# Reading the interface between a minibinder and a VOC domain-containing protein

The target, a VOC domain-containing protein: MNDLISNMKLNHLSFPSADTAATAQFFEQYLGFTVSGVWEKSYILKRPGFDVVIDHTGSDVPAWPRAFHAGFELPSLEAVRKLYERFKADGVEMETEVFNNGRGSRFFCRAPGGVMFELNTRADAAPEYRDSFQN

The starting 70-residue minibinder: GFDALMEIIRADEELREKLALFGVDTVRDYYELKRREHSGSDTLTPEQFDEAAAEVIAALYKAEEYADLQ

A model of the two together, with the target as the first chain:
Amino acid sequence: MNDLISNMKLNHLSFPSADTAATAQFFEQYLGFTVSGVWEKSYILKRPGFDVVIDHTGSDVPAWPRAFHAGFELPSLEAVRKLYERFKADGVEMETEVFNNGRGSRFFCRAPGGVMFELNTRADAAPEYRDSFQN
Amino acid sequence: GFDALMEIIRADEELREKLALFGVDTVRDYYELKRREHSGSDTLTPEQFDEAAAEVIAALYKAEEYADLQ
């Protein structure tokens, strides 16, 4: 028998932004979301099993803690490299080039509004790290 | 070229730590990317090499800042 907590689902995150249209466009263009609603400059975007809200902050630009980020996994190093090159060519704010310190190849970048993303693969991770984030 | 960059890295204690962390293949990939950005040929001038090498080293330090993040 599962308990109440075992049946909870993480169904959304909210990302504040002073420029919600630009942030929402980034999620739709690059992260596989589709805009499903707009309300007073805030956006609701959807992927299978997960929603994102882009909340309008007015004129205040959010201050993001250095370590805050969300990660997206790709199936291979080649996929990570292709996305890196596309983001770089499109002028996305890149924090790193692609690197691998044993945990798999990855790079960090920022969406409009300043929220950081990690794009990674575990396909080339050392064996002890390949089960990280796996269900 | 790449061998000269590796000599520079291996001669410096801090850079050897980056090499141990990321591996030679990462350094090679970074060097090839920066070389292509500076020249349409396989050969760089000494000034172009110094710039590319500095950019590779900067990229290694930047990656290290993020290496502890999950």

The target site spans a helix bearing Arg81, Glu85 and Lys88, a loop from Glu95 to Arg103, and a patch around Phe108. All structures and binding effects here are computed and would need experimental confirmation. Each trial mutates the template, meaning the best design so far.

## Trial 1

Problem: Binder Asp29 forms a salt bridge with target Arg81, Ala63 touches target Phe99, and Gln70 hydrogen-bonds to target Arg103. Is D29L/A63K/Q70F affinity-enhancing, affinity-reducing or neutral?

Solution: Strongly affinity-reducing, by prediction. No reliable complex emerges, so contacts cannot identify a culprit.

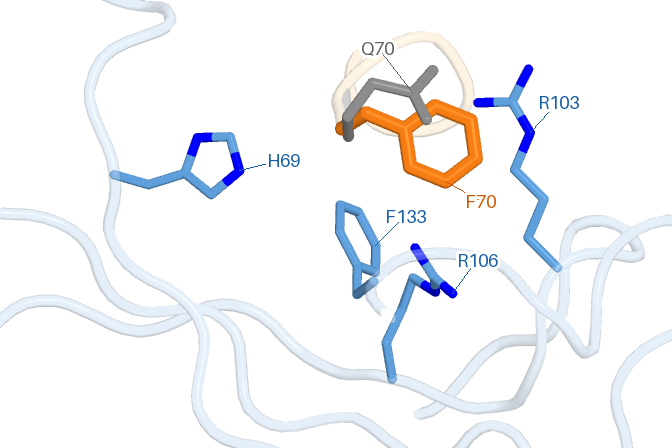
Q70F near target Arg103 and Phe133, with the old side chain gray, the new one orange and target residues blue. These views use one predicted model apiece and draw its polar contacts as dashes; only those that persist from model to model count as bonds in the text.

## Trial 2

Problem: Binder Tyr30 lies against target Glu97 and Val98, hydrogen-bonding to the latter's backbone; binder Glu51 has no steady contact. Any penalty from Y30M/E51A?

Solution: None; a large bonus is predicted, and this becomes the template. Met30 keeps only the Glu97 contact, but binder Thr26 and Arg36 gain contacts. Flexible methionine may let their helix settle better, though it is not tested alone.

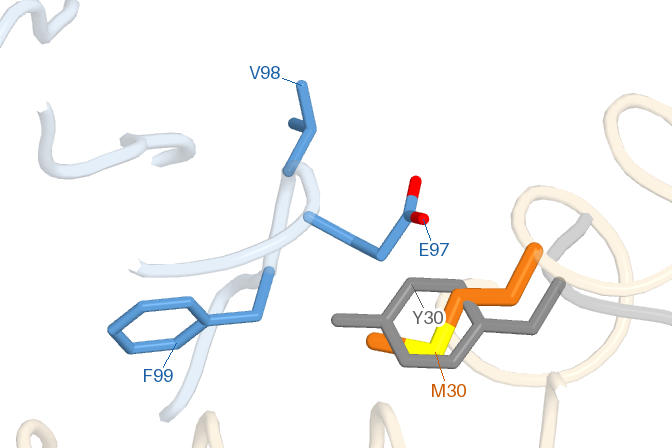
Y30M beside target Glu97, Val98 and Phe99.

## Trial 3

Problem: Binder Ala63 touches target Phe99, and binder Ala67's backbone hydrogen-bonds to target Asn101 and Arg106. Is binding enhanced by A63M/A67H?

Solution: No, predicted binding is greatly diminished. Met63 reaches more of the target loop, but binder His67 and Leu69 lose their bonds to Arg106. The added bulk probably displaces the binder's tail.

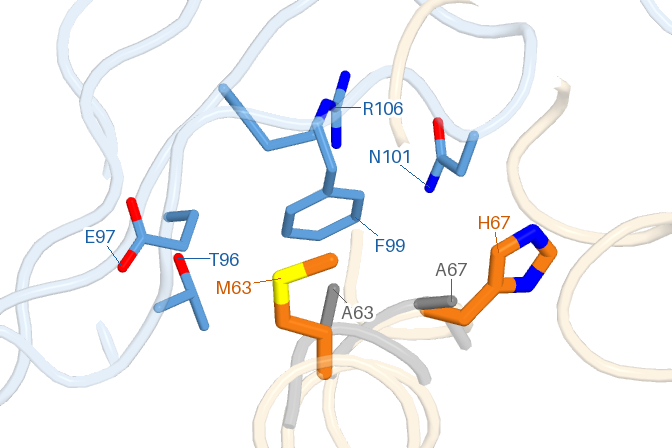
A63M and A67H near target Phe99, Asn101 and Arg106.

## Trial 4

Problem: Binder His38 has no steady contact, Ala63 meets target Phe99, and Glu65's backbone bonds to target Arg66. Does H38Y/A63V/E65R make the binder stick better?

Solution: No, modelled binding is worse. Val63 adds contact with target Thr96, while binder Lys62 switches from target Glu95 to Glu97. Crowding by valine, or repulsion between the arginines, could contribute.

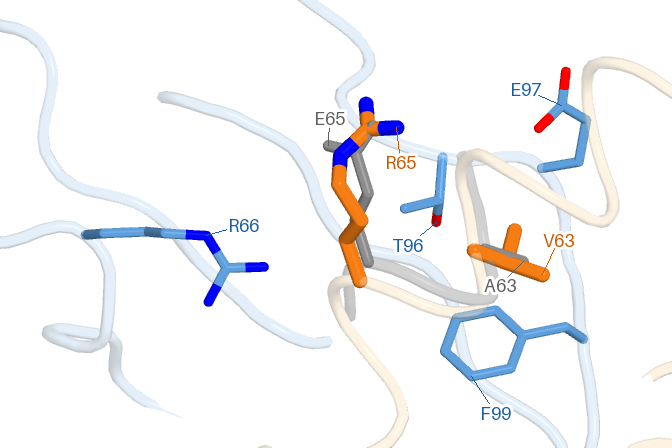
A63V and E65R near target Arg66, Thr96 and Phe99.

## Trial 5

Problem: Binder Leu69 nestles against target Ala67, His69 and Phe108; binder Gln70 bonds to target Arg103. How would you classify L69I/Q70D?

Solution: About neutral in predicted affinity, so the template stays. Ile69 retains the Phe108 contact, and Asp70 forms a salt bridge with Arg103. Both may be tolerated, or their effects may cancel.

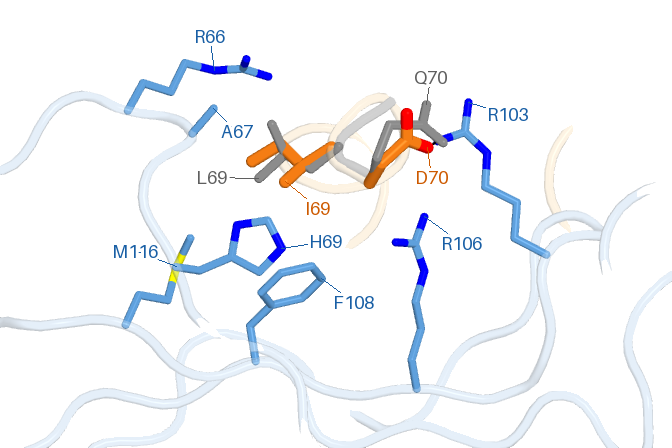
L69I and Q70D among target His69, Arg103 and Phe108.

## Trial 6

Problem: Binder Asp29 pairs with target Arg81, and binder Leu69 covers the target's Phe108 patch. Any penalty from D29N/L69S?

Solution: Yes, a predicted penalty. Asn29 still hydrogen-bonds to Arg81, but Ser69 has no lasting contact and binder Ala67 loses its backbone bonds. Serine seems too small and polar to anchor the tail.

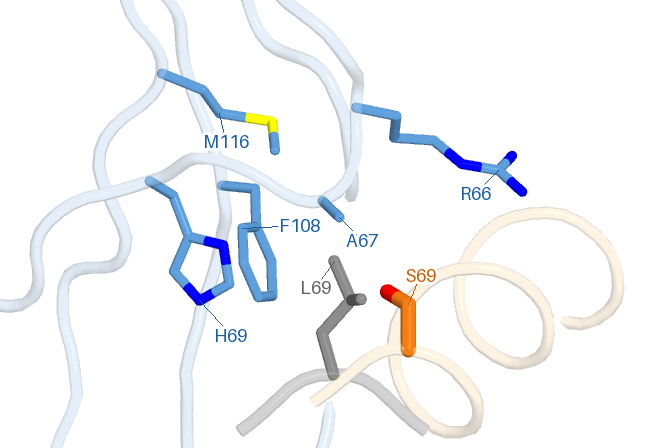
L69S near target Ala67, His69 and Phe108.

## Trial 7

Problem: Binder Glu13 has no steady partner, while Asp29 pairs with target Arg81. Is binding enhanced by E13A/D29L?

Solution: Yes, computed binding is enhanced, and both mutations join the template. Leu29 rests against target Arg81 and Val98, suggesting that nonpolar packing outweighs the lost salt bridge. Trial 1's loss therefore probably involves the mutations accompanying D29L.

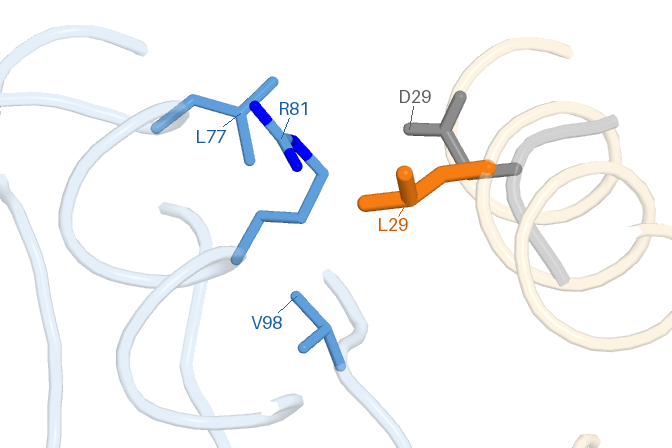
D29L beside target Leu77, Arg81 and Val98.

## Trial 8

Problem: Binder Met30, Arg36 and Leu69 contact target Glu97, Glu85 and Phe108, respectively. Is M30W/R36W/L69W enhancing, reducing or neutral?

Solution: It sharply reduces predicted affinity. The binder cannot be placed with confidence; the bulky indole rings may simply not fit.

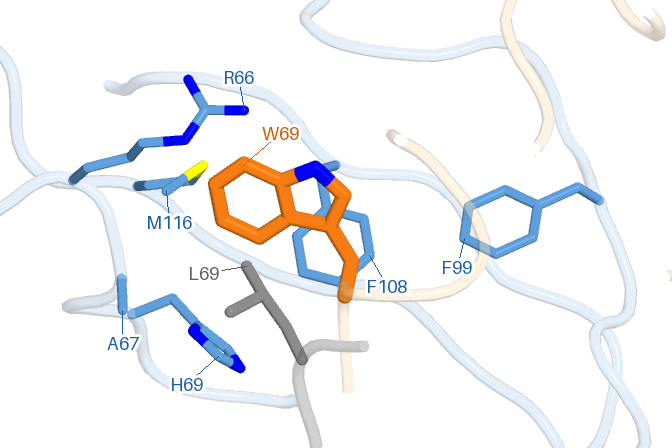
L69W near target His69, Phe108 and Met116.

## Trial 9

Problem: Binder Phe22 leans on target Phe99 and Asn101; binder Glu65's backbone bonds to target Arg66. Any penalty from F22I/E65R?

Solution: Yes, a large predicted penalty, with no dependable structure to explain it. Losing the aromatic ring may matter, but E65R also accompanies the decline in trial 4.

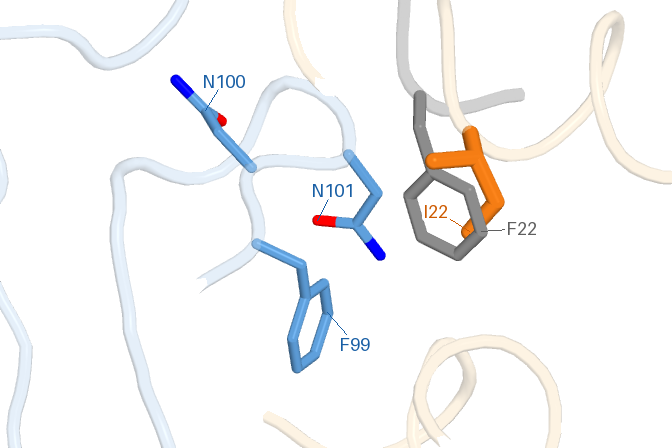
F22I near target Phe99, Asn100 and Asn101.

## Trial 10

Problem: Binder Glu37 pairs with target Lys88, and binder Ala67 sits against target Asn101. Does E37I/A67E enhance binding?

Solution: No, expected binding falls steeply, and the bound arrangement is uncertain. Removing a salt bridge and crowding the end of the binder's last helix are both plausible causes.

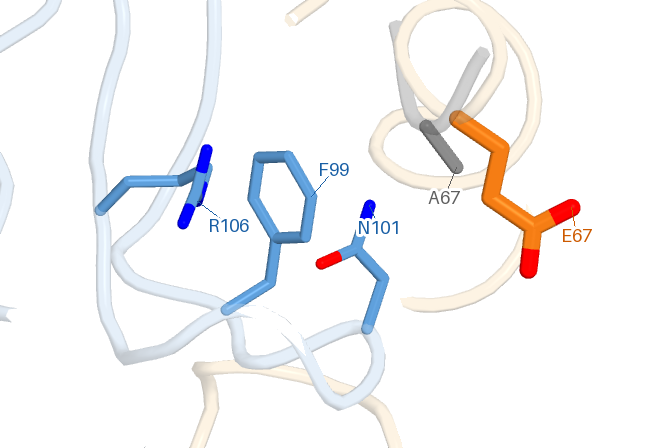
A67E near target Phe99, Asn101 and Arg106.

## Trial 11

Problem: Binder Lys34 pairs with target Glu97, and binder Leu69 lies on target Phe108. In your view, does K34R/L69K help the binder stick?

Solution: No, predicted binding is far worse. Arg34 keeps the salt bridge, but Lys69 only grazes target Arg66, and the neighbouring binder residues lose hydrogen bonds. A charge probably suits this largely nonpolar patch poorly.

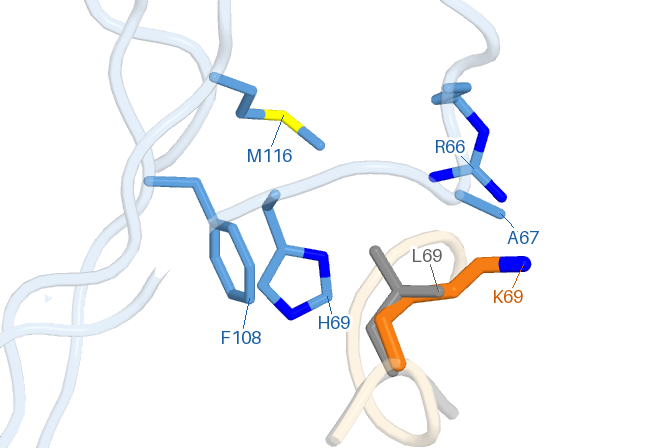
L69K near target Arg66, His69 and Phe108.

## Trial 12

Problem: Binder Met30 and Ala59 both touch target Glu97. How would you classify M30W/A59S?

Solution: Strongly affinity-reducing, as modelled. Trp30 bonds to target Val98's backbone, Ser59 scarcely reaches Glu97, and binder Thr26 loses its contacts. This echoes the original Tyr30, suggesting that a large ring here holds the helix away.

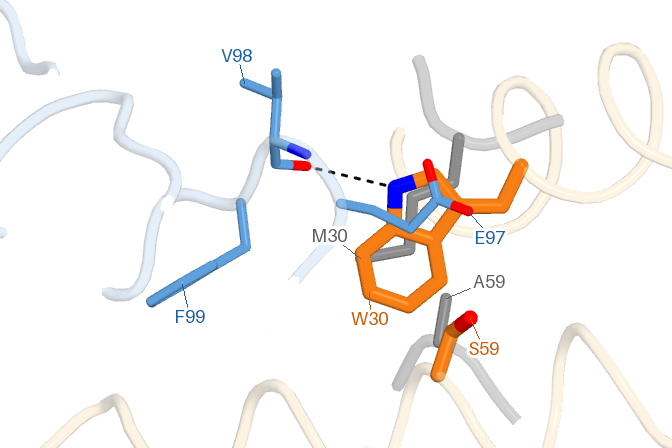
M30W and A59S beside target Glu97 and Val98.

## Trial 13

Problem: Binder Thr26 touches target Phe99 and bonds to target Asn100's backbone; binder Lys34 pairs with target Glu97. Any penalty from T26E/K34E?

Solution: Yes, a heavy computed penalty. No trustworthy complex results, though repulsion between binder Glu34 and target Glu97 is a reasonable suspicion.

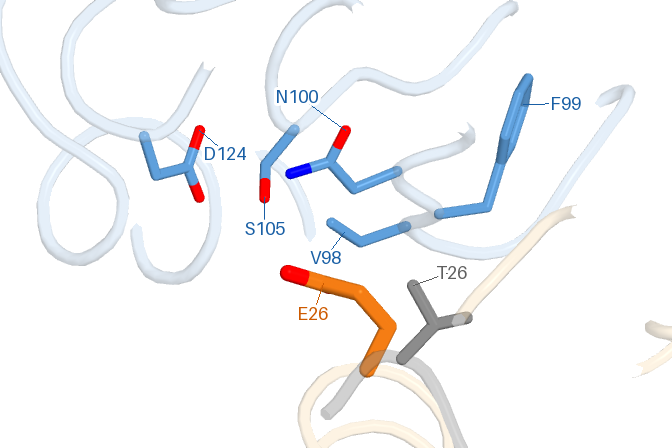
T26E, laid onto the template's pose, near target Phe99, Asn100 and Asp124.

## Trial 14

Problem: Binder Asp12 has no steady contact, Leu33 touches target Tyr84 and Glu85, and Gln70 bonds to target Arg103. Is binding enhanced by D12N/L33Y/Q70D?

Solution: Yes, predicted binding is greatly enhanced, giving a new template. Tyr33 keeps the packing and adds hydrogen bonds to target Arg81 and Glu85. Asp70 forms a salt bridge with Arg103 and contacts target His69 and Phe133. Since the trial 5 variant carries Q70D without gain, tyrosine may contribute more, but neither is isolated.

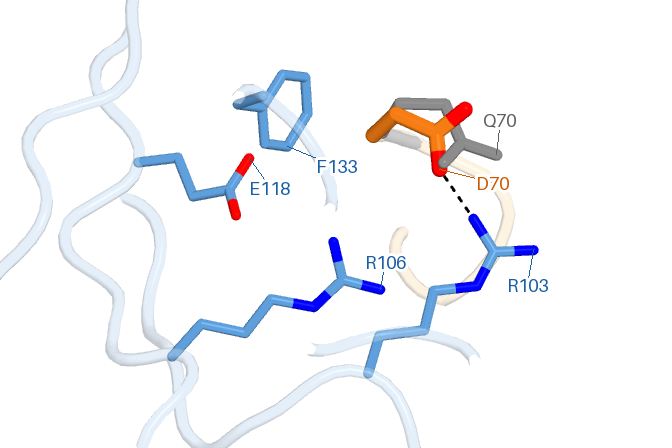
Q70D near target Arg103, Arg106 and Phe133.

## Trial 15

Problem: Binder Leu21 touches target Asn101, Glu32 pairs with target Arg81, and Tyr33 bonds to target Arg81 and Glu85. Does L21M/E32D/Y33L make the binder stick better?

Solution: No, modelled binding is much worse. Met21 merely brushes the target loop, the shorter Asp32 loses the salt bridge, and Leu33 packs without hydrogen bonds. Each loss could contribute.

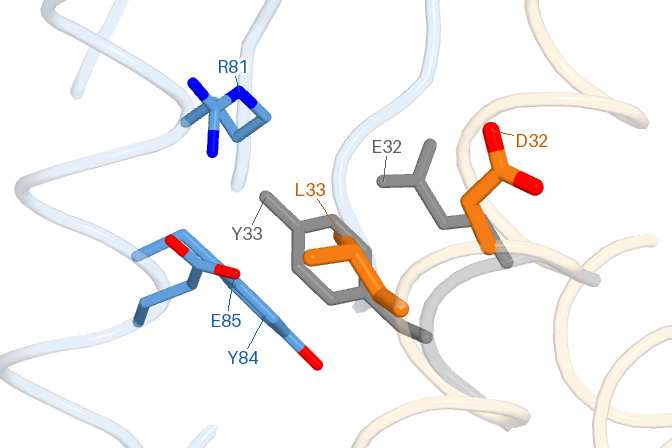
Y33L and E32D beside target Arg81, Tyr84 and Glu85.

## Trial 16

Problem: Binder Glu37 pairs with target Lys88, and binder Ala59 touches target Glu97. Is E37Q/A59Y enhancing, reducing or neutral?

Solution: It greatly reduces expected affinity. Gln37 hardly meets Lys88, and although Tyr59 still touches Glu97, binder Tyr33 loses its hydrogen bonds. Lost charge or added bulk may shift the helices.

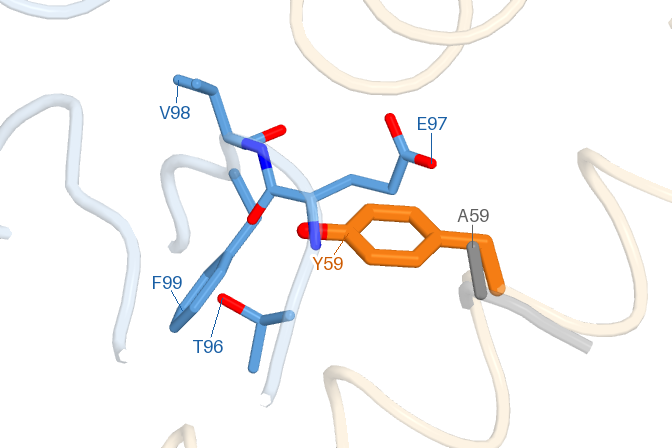
A59Y near target Thr96, Glu97 and Phe99.

## Trial 17

Problem: Binder Leu29 rests on target Arg81 and Val98, and binder Ala63 on target Phe99. Any penalty from L29E/A63E?

Solution: Yes, a large one is predicted. Glu29 pairs with Arg81 but leaves Val98, Glu63 sits near like-charged target Glu97, and binder Tyr33 loses its hydrogen bonds. The new polar contacts apparently cannot compensate.

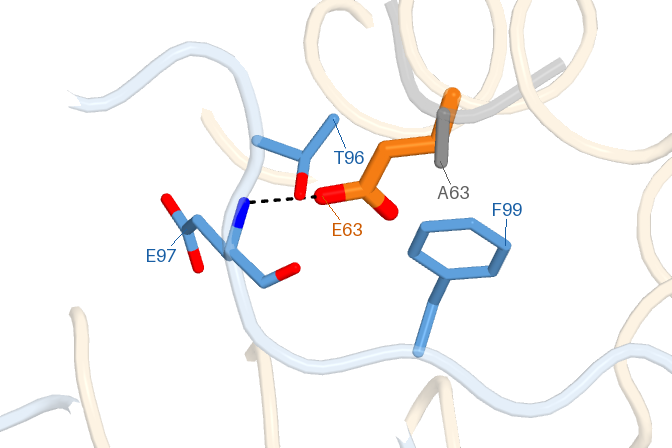
A63E near target Thr96, Glu97 and Phe99.

## What does this target want?

The best design comes from trial 14, carries D12N, E13A, D29L, Y30M, L33Y, E51A and Q70D, and is predicted to bind far better than the start.

Its sequence: GFDALMEIIRANAELREKLALFGVDTVRLMYEYKRREHSGSDTLTPEQFDAAAAEVIAALYKAEEYADLD

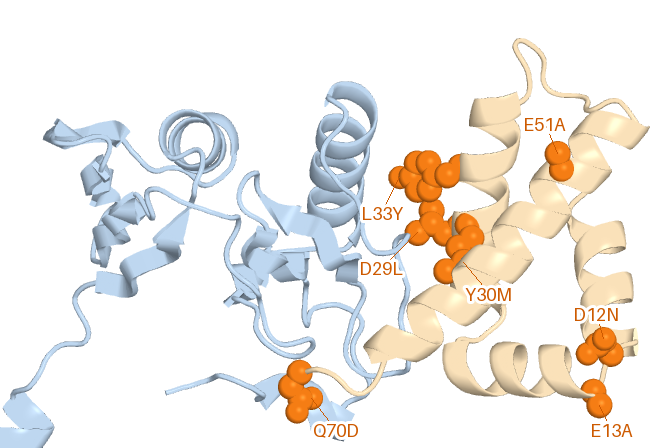
The final complex, with the target pale blue, the binder pale orange and side chains that differ from the start as orange spheres.

Because mutations arrive in groups, preferences at single positions remain inferences. Facing the target's charged helix, the predictions favor nonpolar Leu29, a Tyr33 that both packs and hydrogen-bonds, and complementary charges at Glu32, Arg36 and Glu37.

Along the target loop, they favor binder Leu21 and Phe22 for packing, Thr26 for hydrogen bonding, flexible Met30, and positive Lys34 opposite target Glu97. At the target's Phe108 patch, they favor a branched nonpolar side chain at binder position 69, alongside the never-mutated Tyr66, with acidic Asp70 reaching target Arg103.

The predictions disfavor large rings at binder position 30, small polar, charged or oversized side chains at 69, and anything bulkier than alanine at 59, 63 and 67, where the binder appears to need a close approach.